Researcher: A lysine on one strand of the target meets both side chains and backbone of the antibody's light chain. The target is DNA-directed RNA polymerase II subunit RPB7 from Dinophyceae, and the binder is an Fv, numbered sequentially along each chain.

Target: MFFYLELYNYLLVKPEHCGPGYHEHLQDQLRQKVEGTVQDKAGLVITVAECEAIDKGKLHEGTGLIMVPMRYKALVLNLFKNEVLDAEVTEVNKLGFFCEVGPARIFVSKTLVPEGWSYSEVEVSGAASFVSPDGSATIRRDSAVRVKLVATKQDNDRLQAIGTTKGEFLGPFERA

Starting Fv: VH: QVQLKESGPGLVAPSQSLSITCTVSGFSLTKDSVNWVRQPPGKGLEWLGMISTDGSTAYNSALKSRLSISKDNSKSQVFLKMNSLHTDDTARYYCARNHGMAFDYWGQGTTLTVSS VL: DIQMTQSPASLSASVGETVTITCRASGNIDHTLAWYQQKQGKSPQLLVYYAELLRDGVPSRFSGSGSGTQYSLKINSLQPEDFGSYYCQHVDYASTTFGGGTKLEIK

Structure prediction before any mutation:
Amino acid sequence: MFFYLELYNYLLVKPEHCGPGYHEHLQDQLRQKVEGTVQDKAGLVITVAECEAIDKGKLHEGTGLIMVPMRYKALVLNLFKNEVLDAEVTEVNKLGFFCEVGPARIFVSKTLVPEGWSYSEVEVSGAASFVSPDGSATIRRDSAVRVKLVATKQDNDRLQAIGTTKGEFLGPFERA
Amino acid sequence: QVQLKESGPGLVAPSQSLSITCTVSGFSLTKDSVNWVRQPPGKGLEWLGMISTDGSTAYNSALKSRLSISKDNSKSQVFLKMNSLHTDDTARYYCARNHGMAFDYWGQGTTLTVSS
Amino acid sequence: DIQMTQSPASLSASVGETVTITCRASGNIDHTLAWYQQKQGKSPQLLVYYAELLRDGVPSRFSGSGSGTQYSLKINSLQPEDFGSYYCQHVDYASTTFGGGTKLEIK
């Protein structure tokens, strides 16, 4: 899910940037620090819309930099348990498959593929898939899959989740 | 001069509701958020919830079902309501301003005793 | 939610000693930590914000430090007015968590 949130961080600013263009420099430095990263429990920061310094900066002892506390509004992406998402499969192996929604990575274990499906691998190419019992449908690299999130994790700079394709209306589907 | 002052009933019976008002001065409720914190006798600080500049709220997950925070920007007042009081809710209740990810000004607090 | 573990729970020290209080977060909080002093019967008072910035008027014998999940408040050369309770706090955009507190007593 995408959200607009008010968030906080700090910058370490060189004294030479505290003159004309200060606000533009703060904005650029903040974007470089937070865009594309996971911020606390808020999620992955997609873009900073606006920002401001909360207070005047203070000298950071030992570095000679100015520590500036910042307030900003950003578009963020976050994942939630029980959320149903349409994802694209990026990797299949004997343990399950990985799929993605934007920058978020979802793992579906082999026990959570649709009921009765089996693992298949083409020996020459190493291409792998999960195949329906009647052979009519497959989950392979680049397949579109509808997954329900059973667990989520925000780790380092990555949104991650465990998903299931067991359930009504879940699993591979055809794009128009 | 930034100031916050809590005003509440002092003594309330179990199962009833608490209503406390925080009156602020020296800043606008549209510029800084206000947080509620309580402290039982002889114990530590427990965050209850907050109301942000745009009126959105967040609550301590353990107490969320019983809490409601609202404000009136024009009267410079923030309101805390807590339902279904227990004797364990006996505490000193504070409001505090969040400015830059820290509570820089606190009210003096108001004591609530929940007793029959 | 982030959990804050503060230690020690109580501490006895003499005037002139140096003490250190620690706070550990259950996950990376990247300097979003504040320290408060609460004297008996009074409201908490902000000492340090962003882990290491002293509030105006706080004596320089106080200092905050740390990064990631580990943070400390150091009080050099304790004075009689420094005895009381100390709390760490993590604030994010939607919640806050206090440490359990440290009672600093005169020996």

What surrounds that lysine?

Modeller: Target Lys58 forms a salt bridge with light-chain Asp56 and hydrogen-bonds to light-chain Tyr49 and the backbone of light-chain Leu54. All structures and outcomes here are computed, not measured. The starting design is our first reference.

Researcher: What about light-chain H90F with Y93V? In CDR-L3, His90 hydrogen-bonds to target Asp40, and Tyr93 lies against target Leu5, Leu7, Lys41 and Ala42.

Modeller: The pair is predicted to impair binding, and the variant has no reliable pose. Valine probably covers too little of that largely nonpolar patch, and phenylalanine cannot keep the hydrogen bond, but their effects are inseparable.

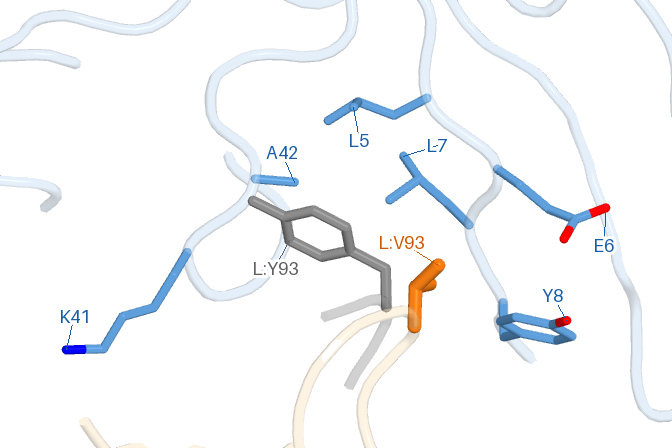
Light-chain Y93V overlaid on the reference pose, with the old side chain gray, the new one orange, and target Leu5, Leu7, Lys41 and Ala42 among the residues in blue. Throughout, dashed lines are the polar contacts of just the one model drawn; only those that persist from model to model count as bonds in the text.

Researcher: And light-chain D30S with D56Y? Asp30 hydrogen-bonds to target Tyr10, while Asp56 pairs with target Lys58.

Modeller: Predicted binding is impaired. The new contacts are uncertain, though serine may fall short of Tyr10 and tyrosine offers Lys58 no opposite charge.

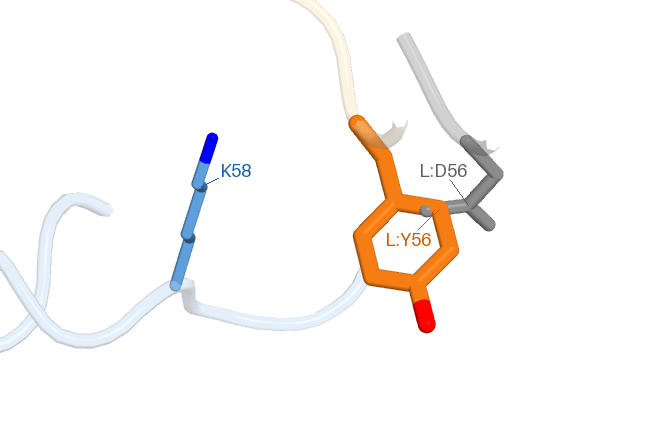
Light-chain D56Y beside target Lys58.

Researcher: Heavy-chain Gly100, in CDR-H3, grazes target Ile54. What does G100K do?

Modeller: It is predicted to impair binding, leaving the Fv without a dependable placement. There may be little room for a long, charged side chain, or the loop may need glycine's flexibility.

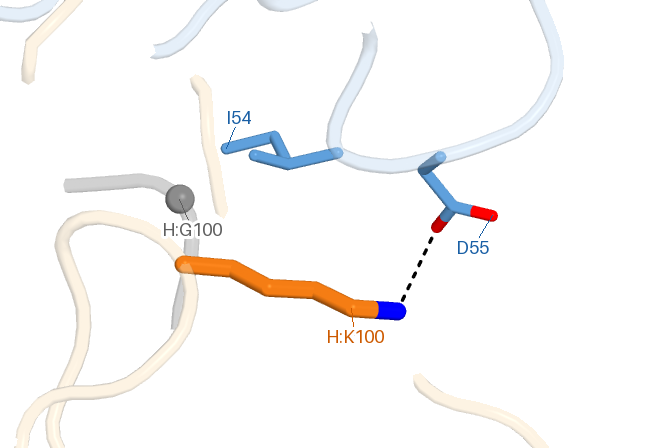
Heavy-chain G100K with target Ile54 and Asp55.

Researcher: How about light-chain Y49W with D56E? Framework Tyr49 and CDR-L2 Asp56 both engage target Lys58.

Modeller: Together they are predicted to impair binding, and the pose is unresolved. Glutamate keeps the charge, so its extra length or tryptophan's bulk and missing hydroxyl could be responsible.

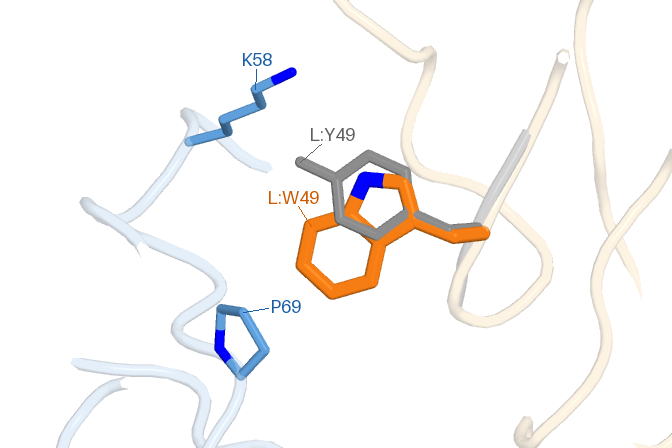
Light-chain Y49W overlaid on the reference pose, with target Lys58 and Pro69.

Researcher: And light-chain Y49L with D56G, at those same partners of the lysine?

Modeller: This too is predicted to impair binding. No trustworthy contacts emerge, but neither replacement has a polar side chain for Lys58, a plausible cost.

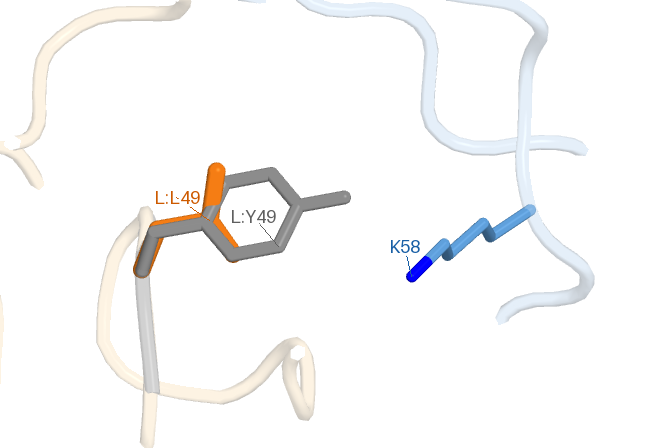
Light-chain Y49L overlaid on the reference pose, with target Lys58.

Researcher: What if light-chain D56N alone alters that salt bridge?

Modeller: Even this edit is predicted to impair binding, with no settled pose. Asparagine is about aspartate's size but neutral, which suggests that the negative charge matters.

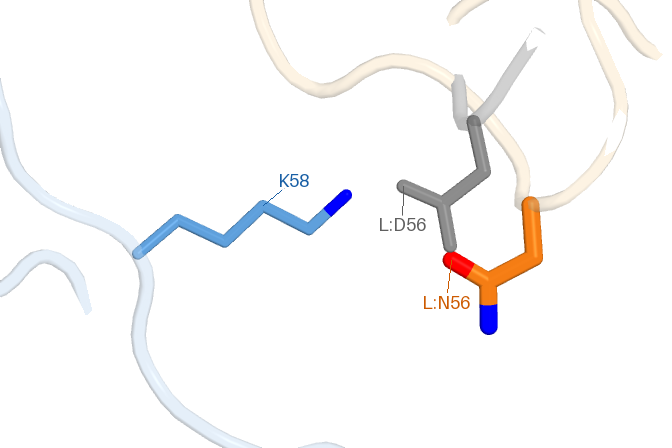
Light-chain D56N beside target Lys58.

Researcher: Light-chain D30L replaces the CDR-L1 aspartate bonded to target Tyr10. How does it fare?

Modeller: The prediction is impaired binding and an uncertain placement. Leucine cannot accept a hydrogen bond. Taken with the serine variant, this suggests that Tyr10 is best served by the carboxylate.

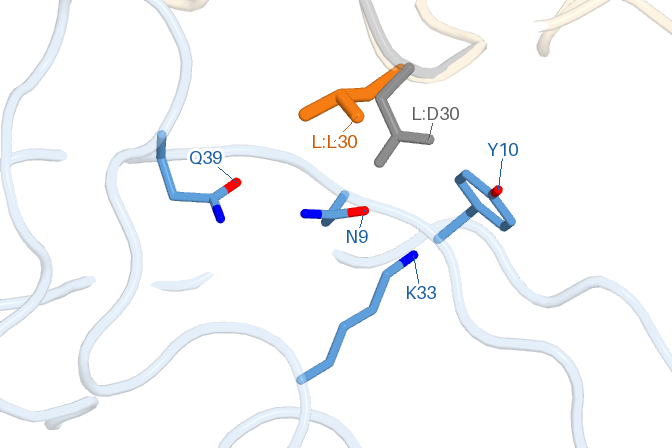
Light-chain D30L overlaid on the reference pose, with target Asn9, Tyr10, Lys33 and Gln39.

Researcher: What about light-chain V91S, in CDR-L3? Val91 has no consistent target contact.

Modeller: It is predicted to improve binding and becomes the reference. Ser91 has no consistent contact either, but light-chain Tyr49 gains packing against target Pro69, and light-chain Asp92 against target Lys41. The smaller residue may let the loop settle differently.

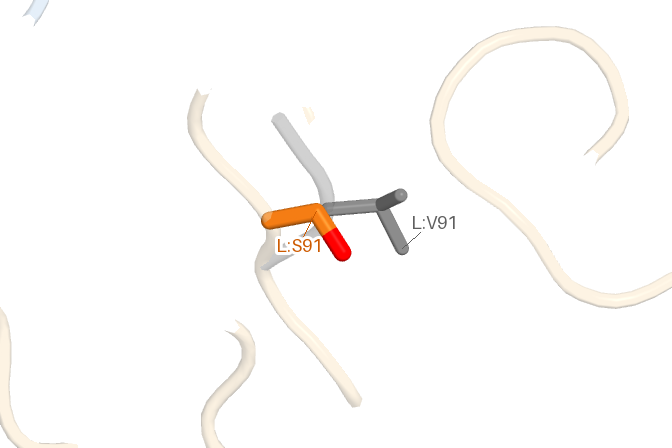
Light-chain V91S, with no target residue near enough to draw.

Researcher: Heavy-chain Lys31, in CDR-H1, brushes target Glu6 and Arg71. What follows from K31D?

Modeller: Binding is predicted to be greatly impaired, and no pose is convincing. The reversed charge may repel Glu6, although such light contacts hardly explain so large an effect.

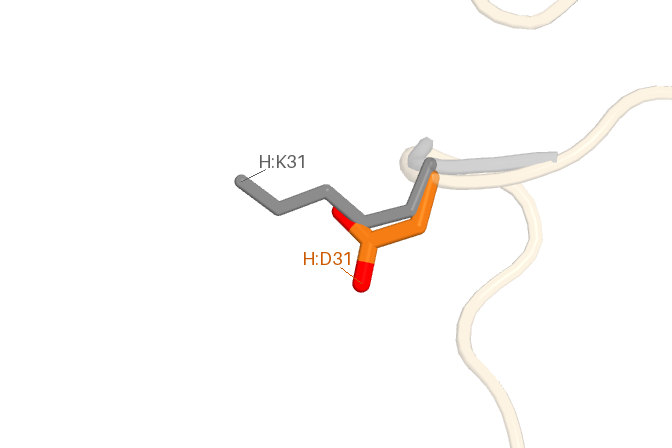
Heavy-chain K31D overlaid on the reference pose, with no target residue near enough to draw.

Researcher: And light-chain L54F, in CDR-L2, where leucine's backbone bonds to target Lys58?

Modeller: Predicted binding is essentially unchanged, so the reference keeps leucine. Phe54 only skims Lys58 and the hydrogen bond no longer shows, which suggests a tolerant position.

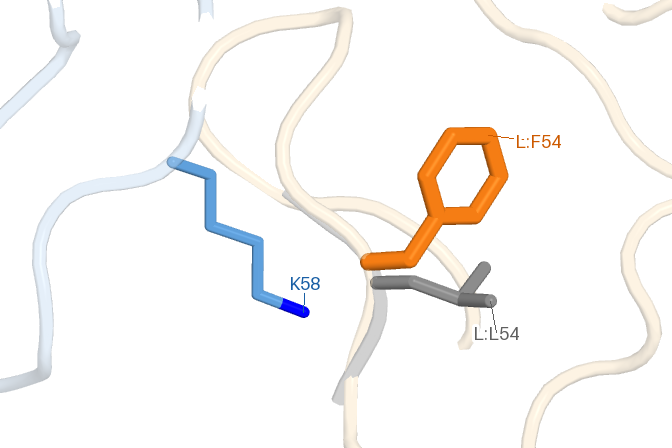
Light-chain L54F beside target Lys58.

Researcher: Heavy-chain Met101, in CDR-H3, rests against target Tyr8. What does M101P do?

Modeller: Proline is predicted to improve binding and joins light-chain V91S in the reference. It touches Tyr8 only lightly, while the backbone of heavy-chain Lys31 gains a hydrogen bond to target Arg71. Its ring may hold CDR-H3 in a suitable shape.

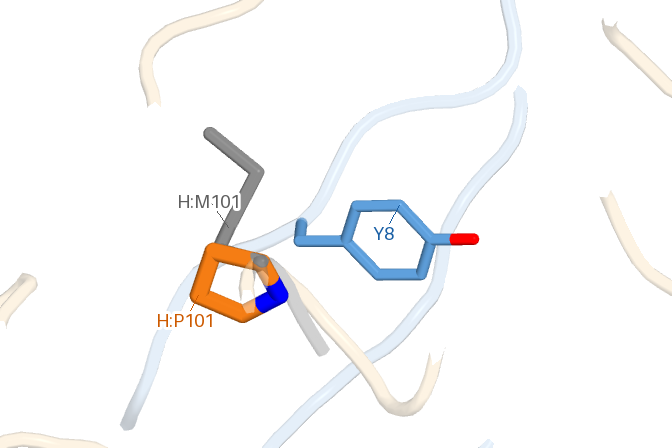
Heavy-chain M101P beside target Tyr8.

Researcher: What of heavy-chain D32Q with G100F? Asp32, in CDR-H1, forms a salt bridge with target Arg71, and Gly100 now grazes target Tyr8 and Ile54.

Modeller: They are predicted to impair binding severely, and the contacts cannot be assigned reliably. A lost charge pair, crowding by the phenyl ring, or both could explain it.

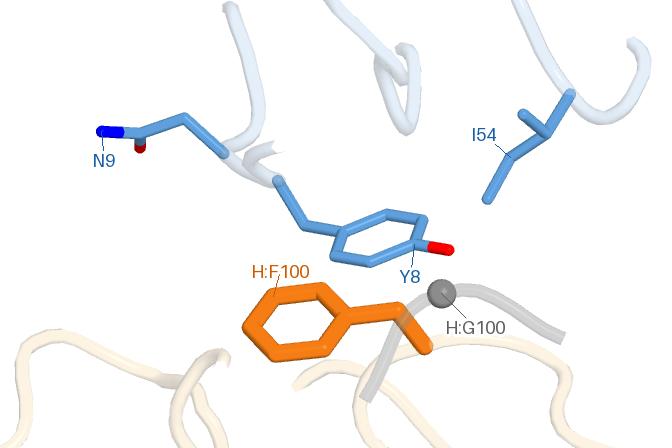
Heavy-chain G100F with target Tyr8, Asn9 and Ile54.

Researcher: And heavy-chain H99F with light-chain Y49K? Both old residues now hydrogen-bond to target Asp55, and Tyr49 also lies against it and target Pro69.

Modeller: This variant is predicted to impair binding greatly and has no clear pose. Phenylalanine cannot hydrogen-bond to Asp55. Lysine could pair with it but lacks tyrosine's flat packing surface, so either edit may contribute.

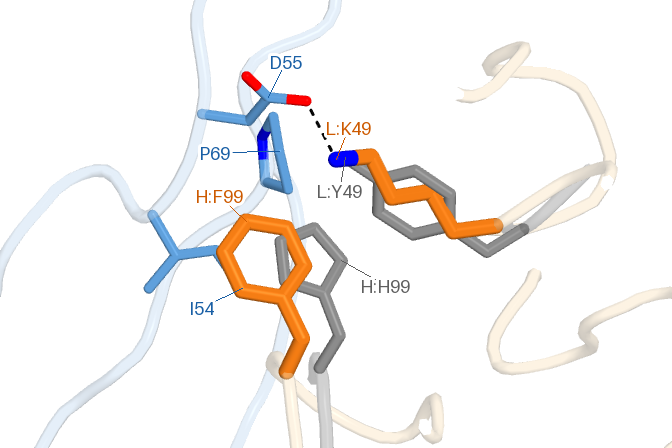
Light-chain Y49K and heavy-chain H99F with target Ile54, Asp55 and Pro69.

Researcher: How about heavy-chain S52R with light-chain L54A? Ser52, in CDR-H2, has no persistent target contact, and Leu54 has its backbone bond to target Lys58.

Modeller: The combination is predicted to improve binding, and both edits enter the reference. Arg52 makes no persistent contact, and Ala54 keeps the bond. Light-chain Tyr93 gains packing and a backbone-to-backbone hydrogen bond with target Asp40. Meanwhile, heavy-chain Lys31 loses its bond to target Arg71, and light-chain Asp92 and Ala94 lose packing against target Lys41. The Fv may sit a little differently, but neither edit can be credited alone.

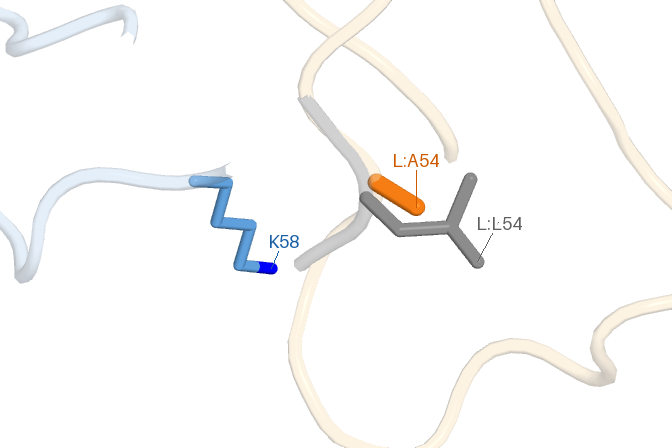
Light-chain L54A beside target Lys58.

Researcher: What about heavy-chain H99N with light-chain D56Q? His99, in CDR-H3, rests on target Ile54 and bonds to target Asp55, while Asp56 still pairs with target Lys58.

Modeller: Predicted binding is sharply impaired, with no dependable pose. Glutamine removes the charge, as D56N does, and asparagine may not replace histidine's reach and packing.

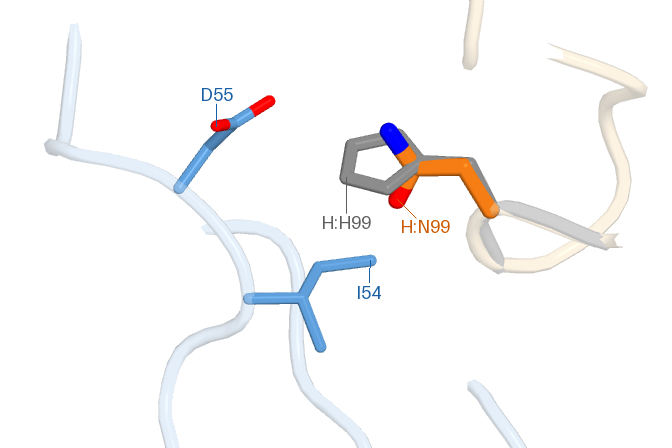
Heavy-chain H99N overlaid on the reference pose, with target Ile54 and Asp55.

Researcher: Which design is best overall?

Modeller: The one carrying heavy-chain S52R and M101P with light-chain L54A and V91S. Together they are predicted to improve binding greatly over the start, with moderate confidence in the modelled interface.

Its sequence: VH: QVQLKESGPGLVAPSQSLSITCTVSGFSLTKDSVNWVRQPPGKGLEWLGMIRTDGSTAYNSALKSRLSISKDNSKSQVFLKMNSLHTDDTARYYCARNHGPAFDYWGQGTTLTVSS VL: DIQMTQSPASLSASVGETVTITCRASGNIDHTLAWYQQKQGKSPQLLVYYAELARDGVPSRFSGSGSGTQYSLKINSLQPEDFGSYYCQHSDYASTTFGGGTKLEIK

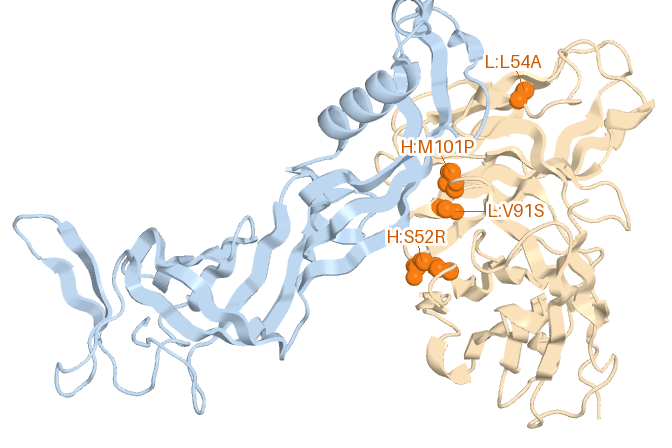
The final complex, with the target pale blue, the binder pale orange, and side chains that differ from the start as orange spheres.

Researcher: What does this target want from a binder?

Modeller: The predictions favor aspartates at light-chain 56, facing target Lys58, and light-chain 30, facing target Tyr10. Paired edits give less direct support to heavy-chain Asp32 opposite target Arg71, the hydrogen-bonding rings of heavy-chain His99 and light-chain Tyr49 at target Asp55, and light-chain Tyr93 over target Leu5 and Leu7. Light-chain His31, Tyr50, Glu52 and Leu53 cover the target strands around Tyr10, His60, Met67 and Pro69, though no variant probes them.

The predictions argue against neutralizing those aspartates, replacing those rings, enlarging heavy-chain Gly100 or making heavy-chain 31 acidic. They favor keeping that network and adjusting its surroundings, with serine at light-chain 91, proline at heavy-chain 101 against target Tyr8, and heavy-chain Arg52 together with light-chain Ala54.